Biochemist: The target is a DUF4864 domain-containing protein from Aliiroseovarius: MRFPTSLLLAMALMLSPAYAQEQSIEDVISSQIDAFGAQDADKAFSYASPTIQSLFGTPEAFGMMVQNGYPMVQNPAELEYVDQITNGSYTLQRLRIQDQSGQDHWFAYEMIVIDGDWRINGVYRIGPIGLSA

The starting binder is a nanobody, numbered sequentially rather than by antibody convention: QVQLVETGGGSVQAGDSLTLSCAASERIPNLIVLGWYRQVPGKEREPVAALNTDTDKTNYADSVEGRFTISRDNAKNTMYLRMSSLKPEDTAVYYCAALPEGLRIRWPLYWGQGTQVTVSS

This is the structural model for those sequences.
Amino acid sequence: MRFPTSLLLAMALMLSPAYAQEQSIEDVISSQIDAFGAQDADKAFSYASPTIQSLFGTPEAFGMMVQNGYPMVQNPAELEYVDQITNGSYTLQRLRIQDQSGQDHWFAYEMIVIDGDWRINGVYRIGPIGLSA
Amino acid sequence: QVQLVETGGGSVQAGDSLTLSCAASERIPNLIVLGWYRQVPGKEREPVAALNTDTDKTNYADSVEGRFTISRDNAKNTMYLRMSSLKPEDTAVYYCAALPEGLRIRWPLYWGQGTQVTVSS
């Protein structure tokens, strides 16, 4: 008994393309923050753009710099996504991170698309955003 | 353009101390982290020490904890790595790095060109 080759190919195509998974900007950022909180530098590094990966060189270098300079992203008490500002080839996701002491920190994450996936291409502090306060 | 220049490397014997300096050509605004890294030929660059410029909190690699001290002198735009009880395993090229906040995260980390430290047994 023979299976038609075209039937197997059609089933594979239907399953693969229909389930293709693009994480949203918020999903990517949340996943990296979760990876930092789990002390998983490799996973946190994987969400960074190729440019950021080249800057830091290795997941260990990246993890130590972030742990030292941005401790609030490792164990946030709250995370609030505020808005997105698209500027040509990138999107700035603005967000608030509350640290474990209750202090608010405001960031803009520069997000770019690499091969259909969102990647973090920069993170910088910004002033408080009065949108919800 | 900001340049970081390491000095103070050289050849020493096991057990000796050595202090590396890293001078910035100009003040870097909004610095967040200052760091030292090292690279053995054929291996990837590894972190050695980091200093938070706001809190002065430090982090060290396990292999150097208790033997190395990172510090800085803001008036001179200079950071230091004091290395004591040196071992042959500390032989590497040492690089300083500076991470500013804001749009500078999108630019390369400021890296020095490296200074060789060789520790003979």

Where is the site?

Structural biologist: It spans the target's mostly helical stretch from Ile52 to Pro71, plus strand residues including Val123 and Tyr124. All structures and outcomes here are computed, not measured.

Biochemist: The first round is Leu51His/Glu101Phe, in CDR2 and CDR3. The starting nanobody has no reliable placement, so its contacts are unknown. Does the variant bind worse?

Structural biologist: Yes, it is predicted to. It also lacks a dependable pose, so contacts cannot say why.

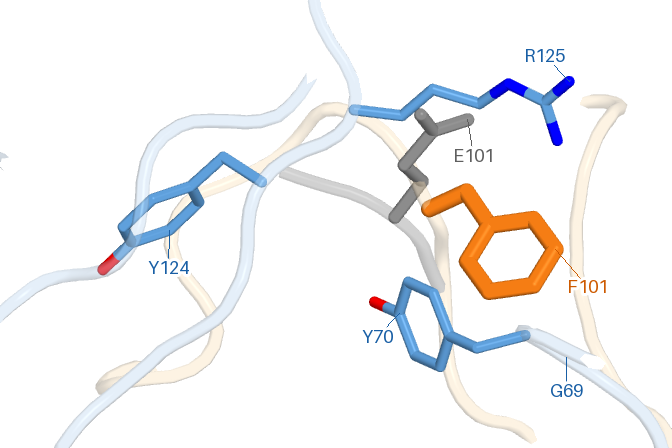
Glu101Phe near target Tyr70 and Tyr124, with the old side chain gray, the new orange and target residues blue. Throughout, dashed lines are the polar contacts of just the one model drawn; the discussion ignores those that don't recur across predictions.

Biochemist: Does Gly102Val/Trp107Ile, in CDR3, compromise recognition?

Structural biologist: Yes, predicted recognition suffers, with placement still uncertain. Losing a flexible glycine or a broad aromatic ring could be responsible.

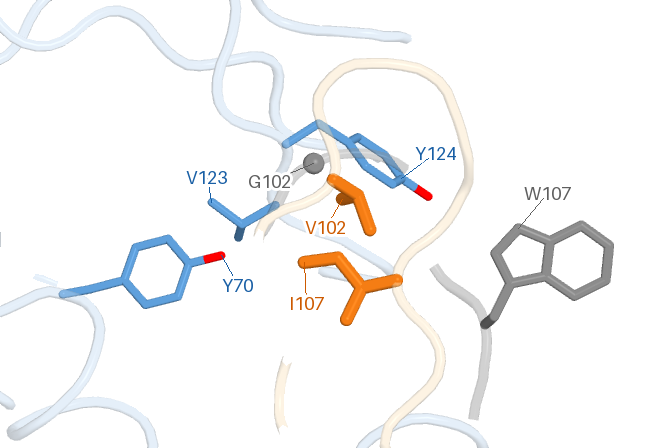
Gly102Val/Trp107Ile near target Tyr70 and Val123, with the old binder overlaid on the new pose.

Biochemist: Ile32Gly/Gly102Ser, in CDR1 and CDR3, would impair recognition. True?

Structural biologist: True, as modelled, though no clear pose explains it. The starting design stays.

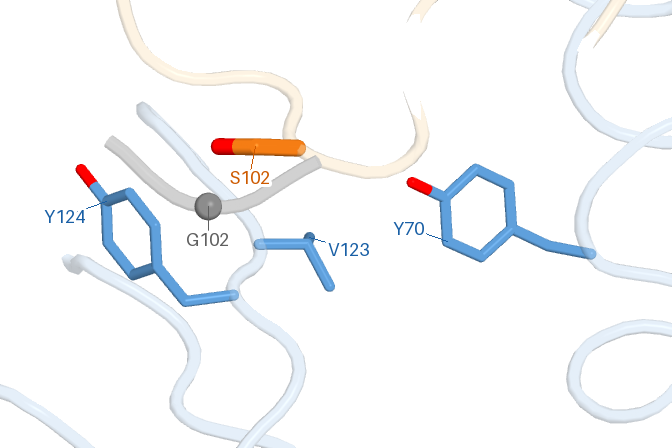
Gly102Ser near target Tyr70, Val123 and Tyr124.

Biochemist: Leu99Phe/Ile105Leu, in CDR3, leaves binding about equal. True or false?

Structural biologist: False; predicted binding improves, making this the best design so far. A defined pose emerges, with Phe99 against target Phe56 and Met65, and Leu105 against target Thr51. The ring plausibly covers that hydrophobic patch better, though either mutation could contribute.

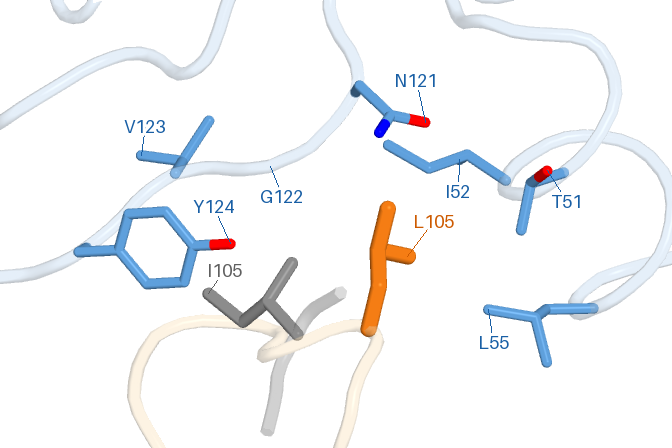
Ile105Leu near target Thr51, Ile52 and Tyr124.

Biochemist: Phe99Leu/Leu109Phe removes that ring and changes CDR3's Leu109, which rests on target Leu55 and Phe56. Stronger or weaker?

Structural biologist: Predicted binding is much weaker, and the pose becomes uncertain. Apparently a ring at 109 cannot substitute for one at 99.

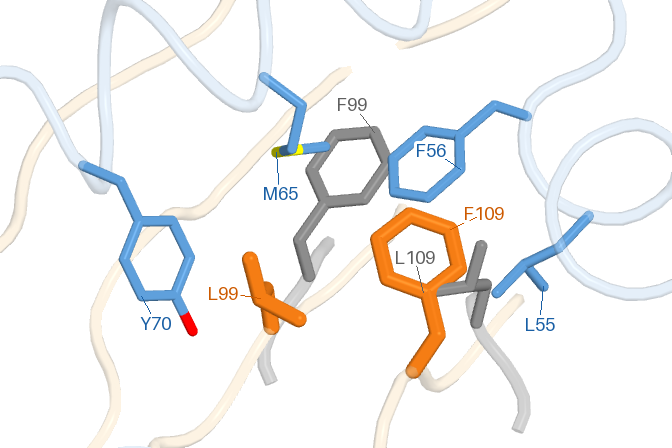
Phe99Leu/Leu109Phe near target Leu55, Phe56 and Met65.

Biochemist: Take Ala50Gly/Gly102Ala. CDR2's Ala50 contacts target Met64 and Asn68, hydrogen-bonding the latter through its backbone; Gly102 grazes target Tyr70, Val123 and Tyr124. Is binding worse?

Structural biologist: Yes, far worse in the prediction, with no reliable placement. Removing a methyl may cost packing at 50, while adding one may constrain CDR3.

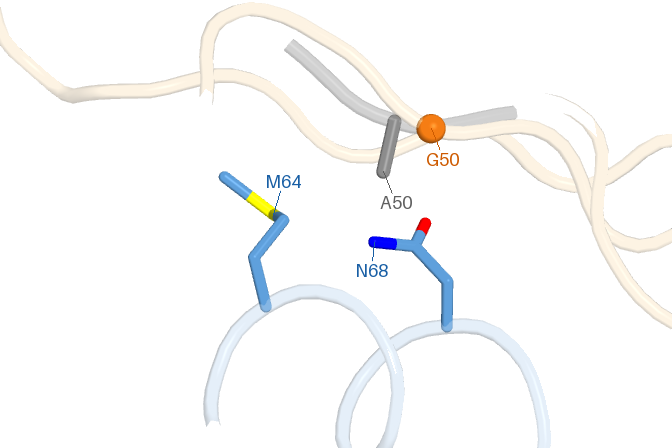
Ala50Gly near target Met64 and Asn68.

Biochemist: Thr58Ala/Leu109Arg changes a CDR2 threonine brushing target Asn68 and the leucine on target Leu55 and Phe56. Is recognition compromised?

Structural biologist: Yes, severely, and no convincing pose is predicted. Arginine's charge probably suits that oily surface poorly, although its effect isn't isolated.

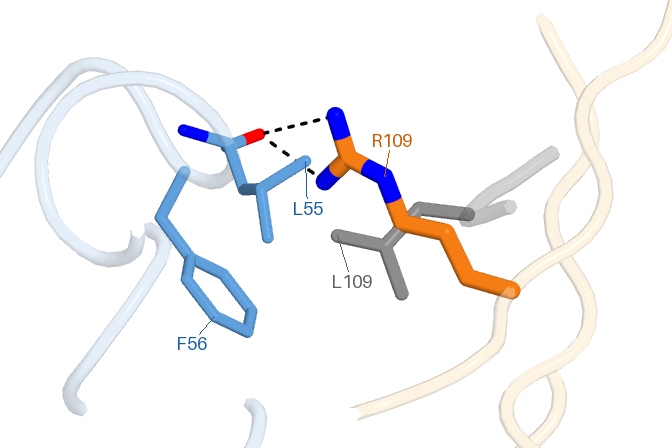
Leu109Arg near target Leu55 and Phe56.

Biochemist: Thr58Ser/Gly102Ser, at the light contacts with target Asn68 and around target Tyr124, would impair recognition. True?

Structural biologist: True, predicted recognition falls sharply and placement becomes doubtful. Such marginal contacts don't explain it; loop shape might.

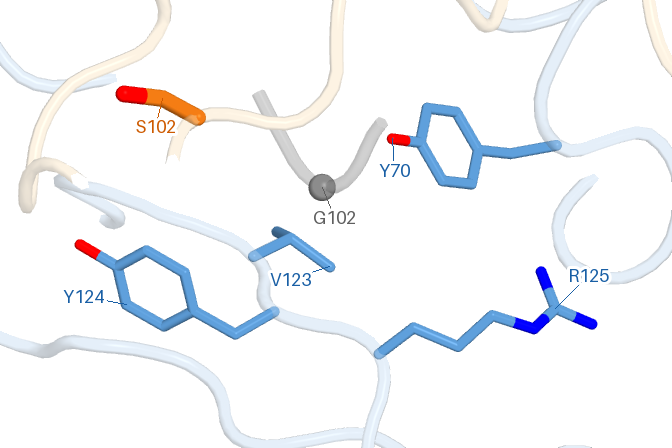
Gly102Ser near target Tyr70 and Tyr124, with the variant overlaid on the earlier pose.

Biochemist: Ala97Ile/Pro108Tyr changes CDR3 residues with no consistent target contact. Binding stays about equal: true or false?

Structural biologist: False; predicted binding is far better, and both mutations carry forward. Ile97 reaches target Met65, while Tyr108 skims target Leu55. Binder Ile32 gains target Tyr70. Framework Tyr37 gains target Met65 and shifts its hydrogen bond from the target's Ala61 backbone to Phe56's, while binder Glu44 and Arg45 release target Thr58. Fuller packing around the methionine may help, as might removing proline's constraint.

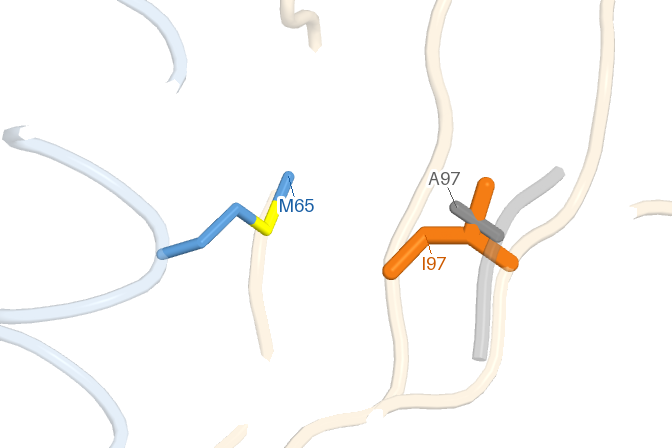
Ala97Ile near target Met65.

Biochemist: Consider Lys57Pro/Phe99Thr. In CDR2, Lys57's backbone hydrogen-bonds to target Asn68; Phe99 now lies against target Phe56 and Tyr70. Stronger or weaker?

Structural biologist: Much weaker, by prediction, without a trustworthy pose. Proline cannot donate a backbone hydrogen bond, and threonine is probably too small to bridge those rings.

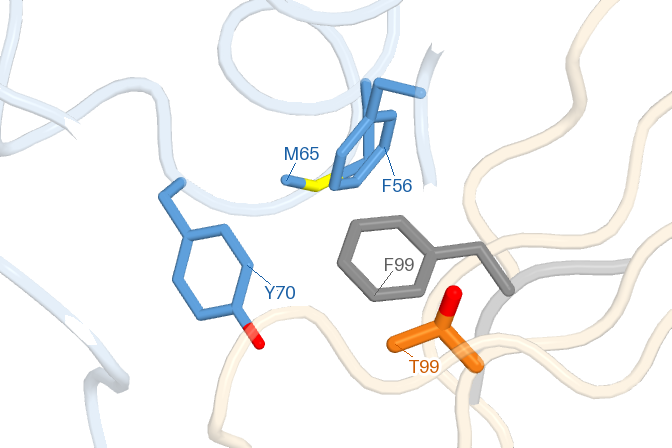
Phe99Thr near target Phe56, Met65 and Tyr70.

Biochemist: Lys57His/Pro100Ala changes that same lysine and a CDR3 proline without lasting target contact. Is binding worse?

Structural biologist: No, it is predicted to improve, giving a new best design so far. His57 keeps the backbone bond, and Ala100 makes no regular contact. Binder Phe99 regains target Met65 and binder Glu101 meets target Tyr124, although framework Glu46 approaches the like-charged target Glu60. The benefit may be indirect, through loop adjustment.

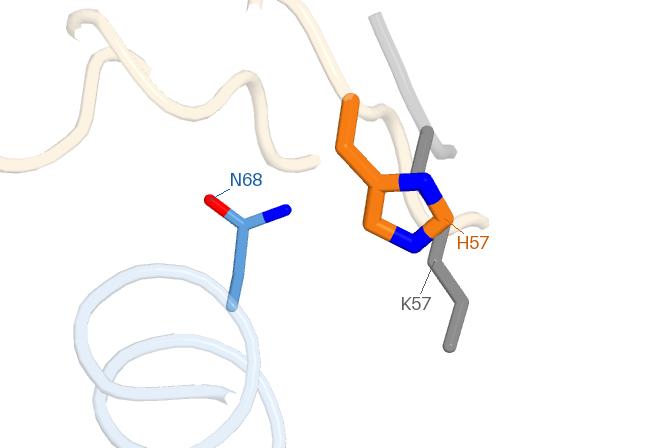
Lys57His near target Asn68.

Biochemist: Thr58Lys/Ile97Arg replaces residues that respectively graze target Asn68 and press against target Met65. Does recognition suffer?

Structural biologist: Yes, greatly, in the model, and placement turns unreliable. Burying a charge against methionine is a likely cost, though the lysine may also matter.

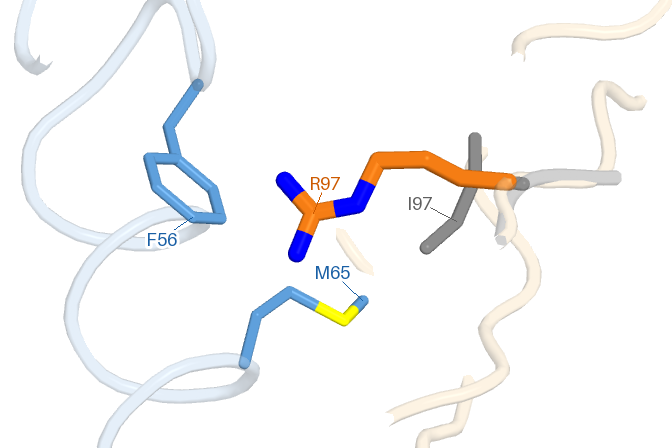
Ile97Arg near target Phe56 and Met65, with the variant overlaid on the earlier pose.

Biochemist: CDR2's Asn52 exchanges backbone hydrogen bonds with target Asn68, and Leu109 still covers target Leu55 and Phe56. Asn52Tyr/Leu109Met would impair recognition. True?

Structural biologist: True, a large loss is predicted, with no clear pose. Tyrosine probably cannot reproduce asparagine's compact bonding geometry, and methionine may fit less well than branched leucine.

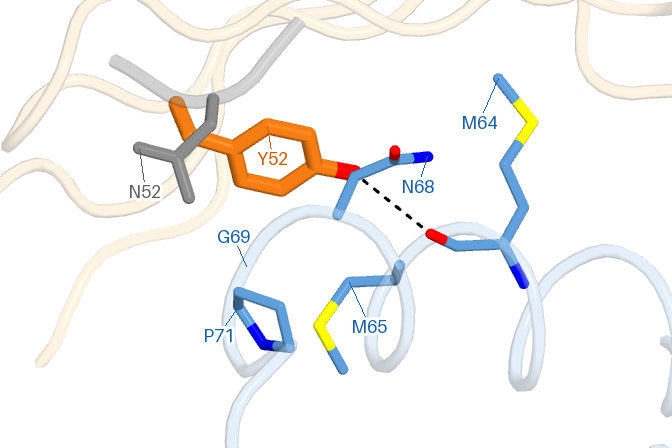
Asn52Tyr near target Asn68, Gly69 and Pro71.

Biochemist: Leu51Gln/Thr58Tyr changes CDR2 residues that only brush target Asn68. Binding stays about equal: true or false?

Structural biologist: False; computed binding is far worse. Both replacements still brush that asparagine, but binder Tyr37 loses its hydrogen bond, and binder Glu46 leaves target Glu60. The local contacts offer no explanation; the nanobody may sit differently.

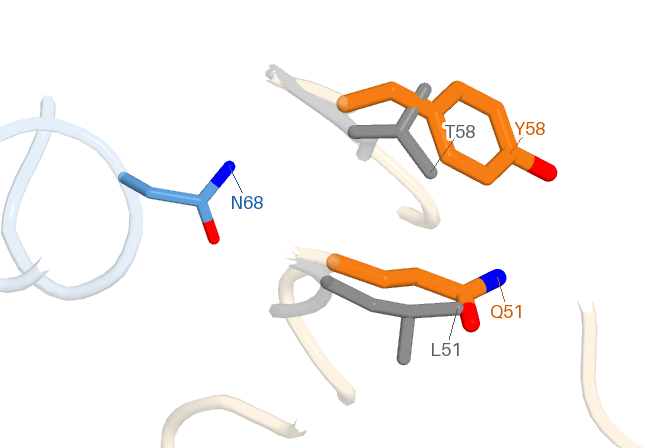
Leu51Gln/Thr58Tyr near target Asn68.

Biochemist: Leu105 now rests on target Tyr124, and Leu109 on target Leu55 and Phe56. Does Leu105Gln/Leu109Gln strengthen or weaken binding?

Structural biologist: It is predicted to weaken it greatly. Gln105 keeps its contact and adds a backbone hydrogen bond, and binder Trp107 gains target Met65. However, Gln109 loses target Phe56, and binder Tyr37 loses both its hydrogen bond and target Met65. The gains apparently cannot repay the disrupted hydrophobic packing.

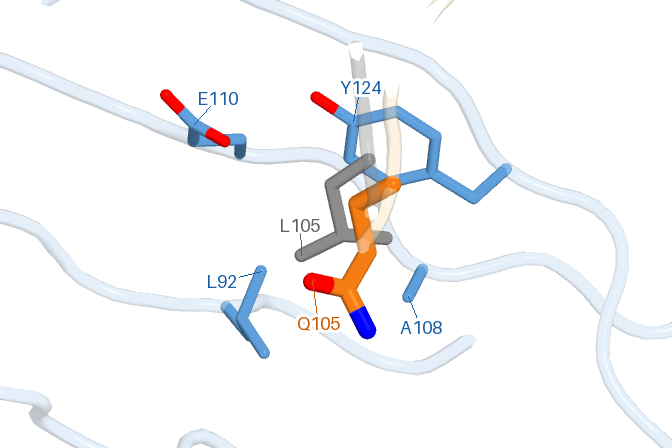
Leu105Gln near target Glu110 and Tyr124.

Biochemist: Which design is best overall?

Structural biologist: The one carrying Lys57His/Ala97Ile/Leu99Phe/Pro100Ala/Ile105Leu/Pro108Tyr, with a confidently modelled interface and far better predicted binding than the start: QVQLVETGGGSVQAGDSLTLSCAASERIPNLIVLGWYRQVPGKEREPVAALNTDTDHTNYADSVEGRFTISRDNAKNTMYLRMSSLKPEDTAVYYCIAFAEGLRLRWYLYWGQGTQVTVSS

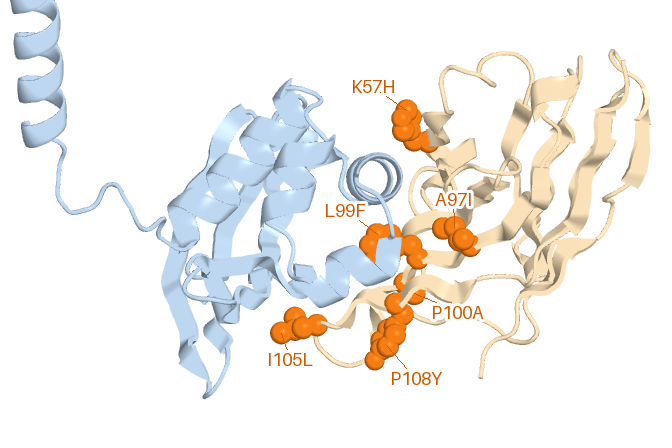
The final complex, with the target pale blue, the binder pale orange and mutated side chains as orange spheres.

Biochemist: What does this target want from a binder?

Structural biologist: The predictions favor a hydrophobic CDR3: aliphatic Ile97, Leu105 and Leu109, with aromatic Phe99 and Trp107, covering target Leu55, Phe56, Met65, Tyr70 and Tyr124. Binder Trp107 also hydrogen-bonds to target Tyr70 and Val123's backbone, while framework Tyr37 bonds to target Phe56's backbone. Around target Asn68, they favor a compact binder Ala50 and hydrogen bonds from binder Asn52, Asn59 and the His57 backbone.

They disfavor charge at binder position 97, smaller side chains at 99, bulk at 52, proline at 57, and replacing Thr58, Gly102 or Leu109. Because the mutations come in pairs, each single-position preference remains an inference.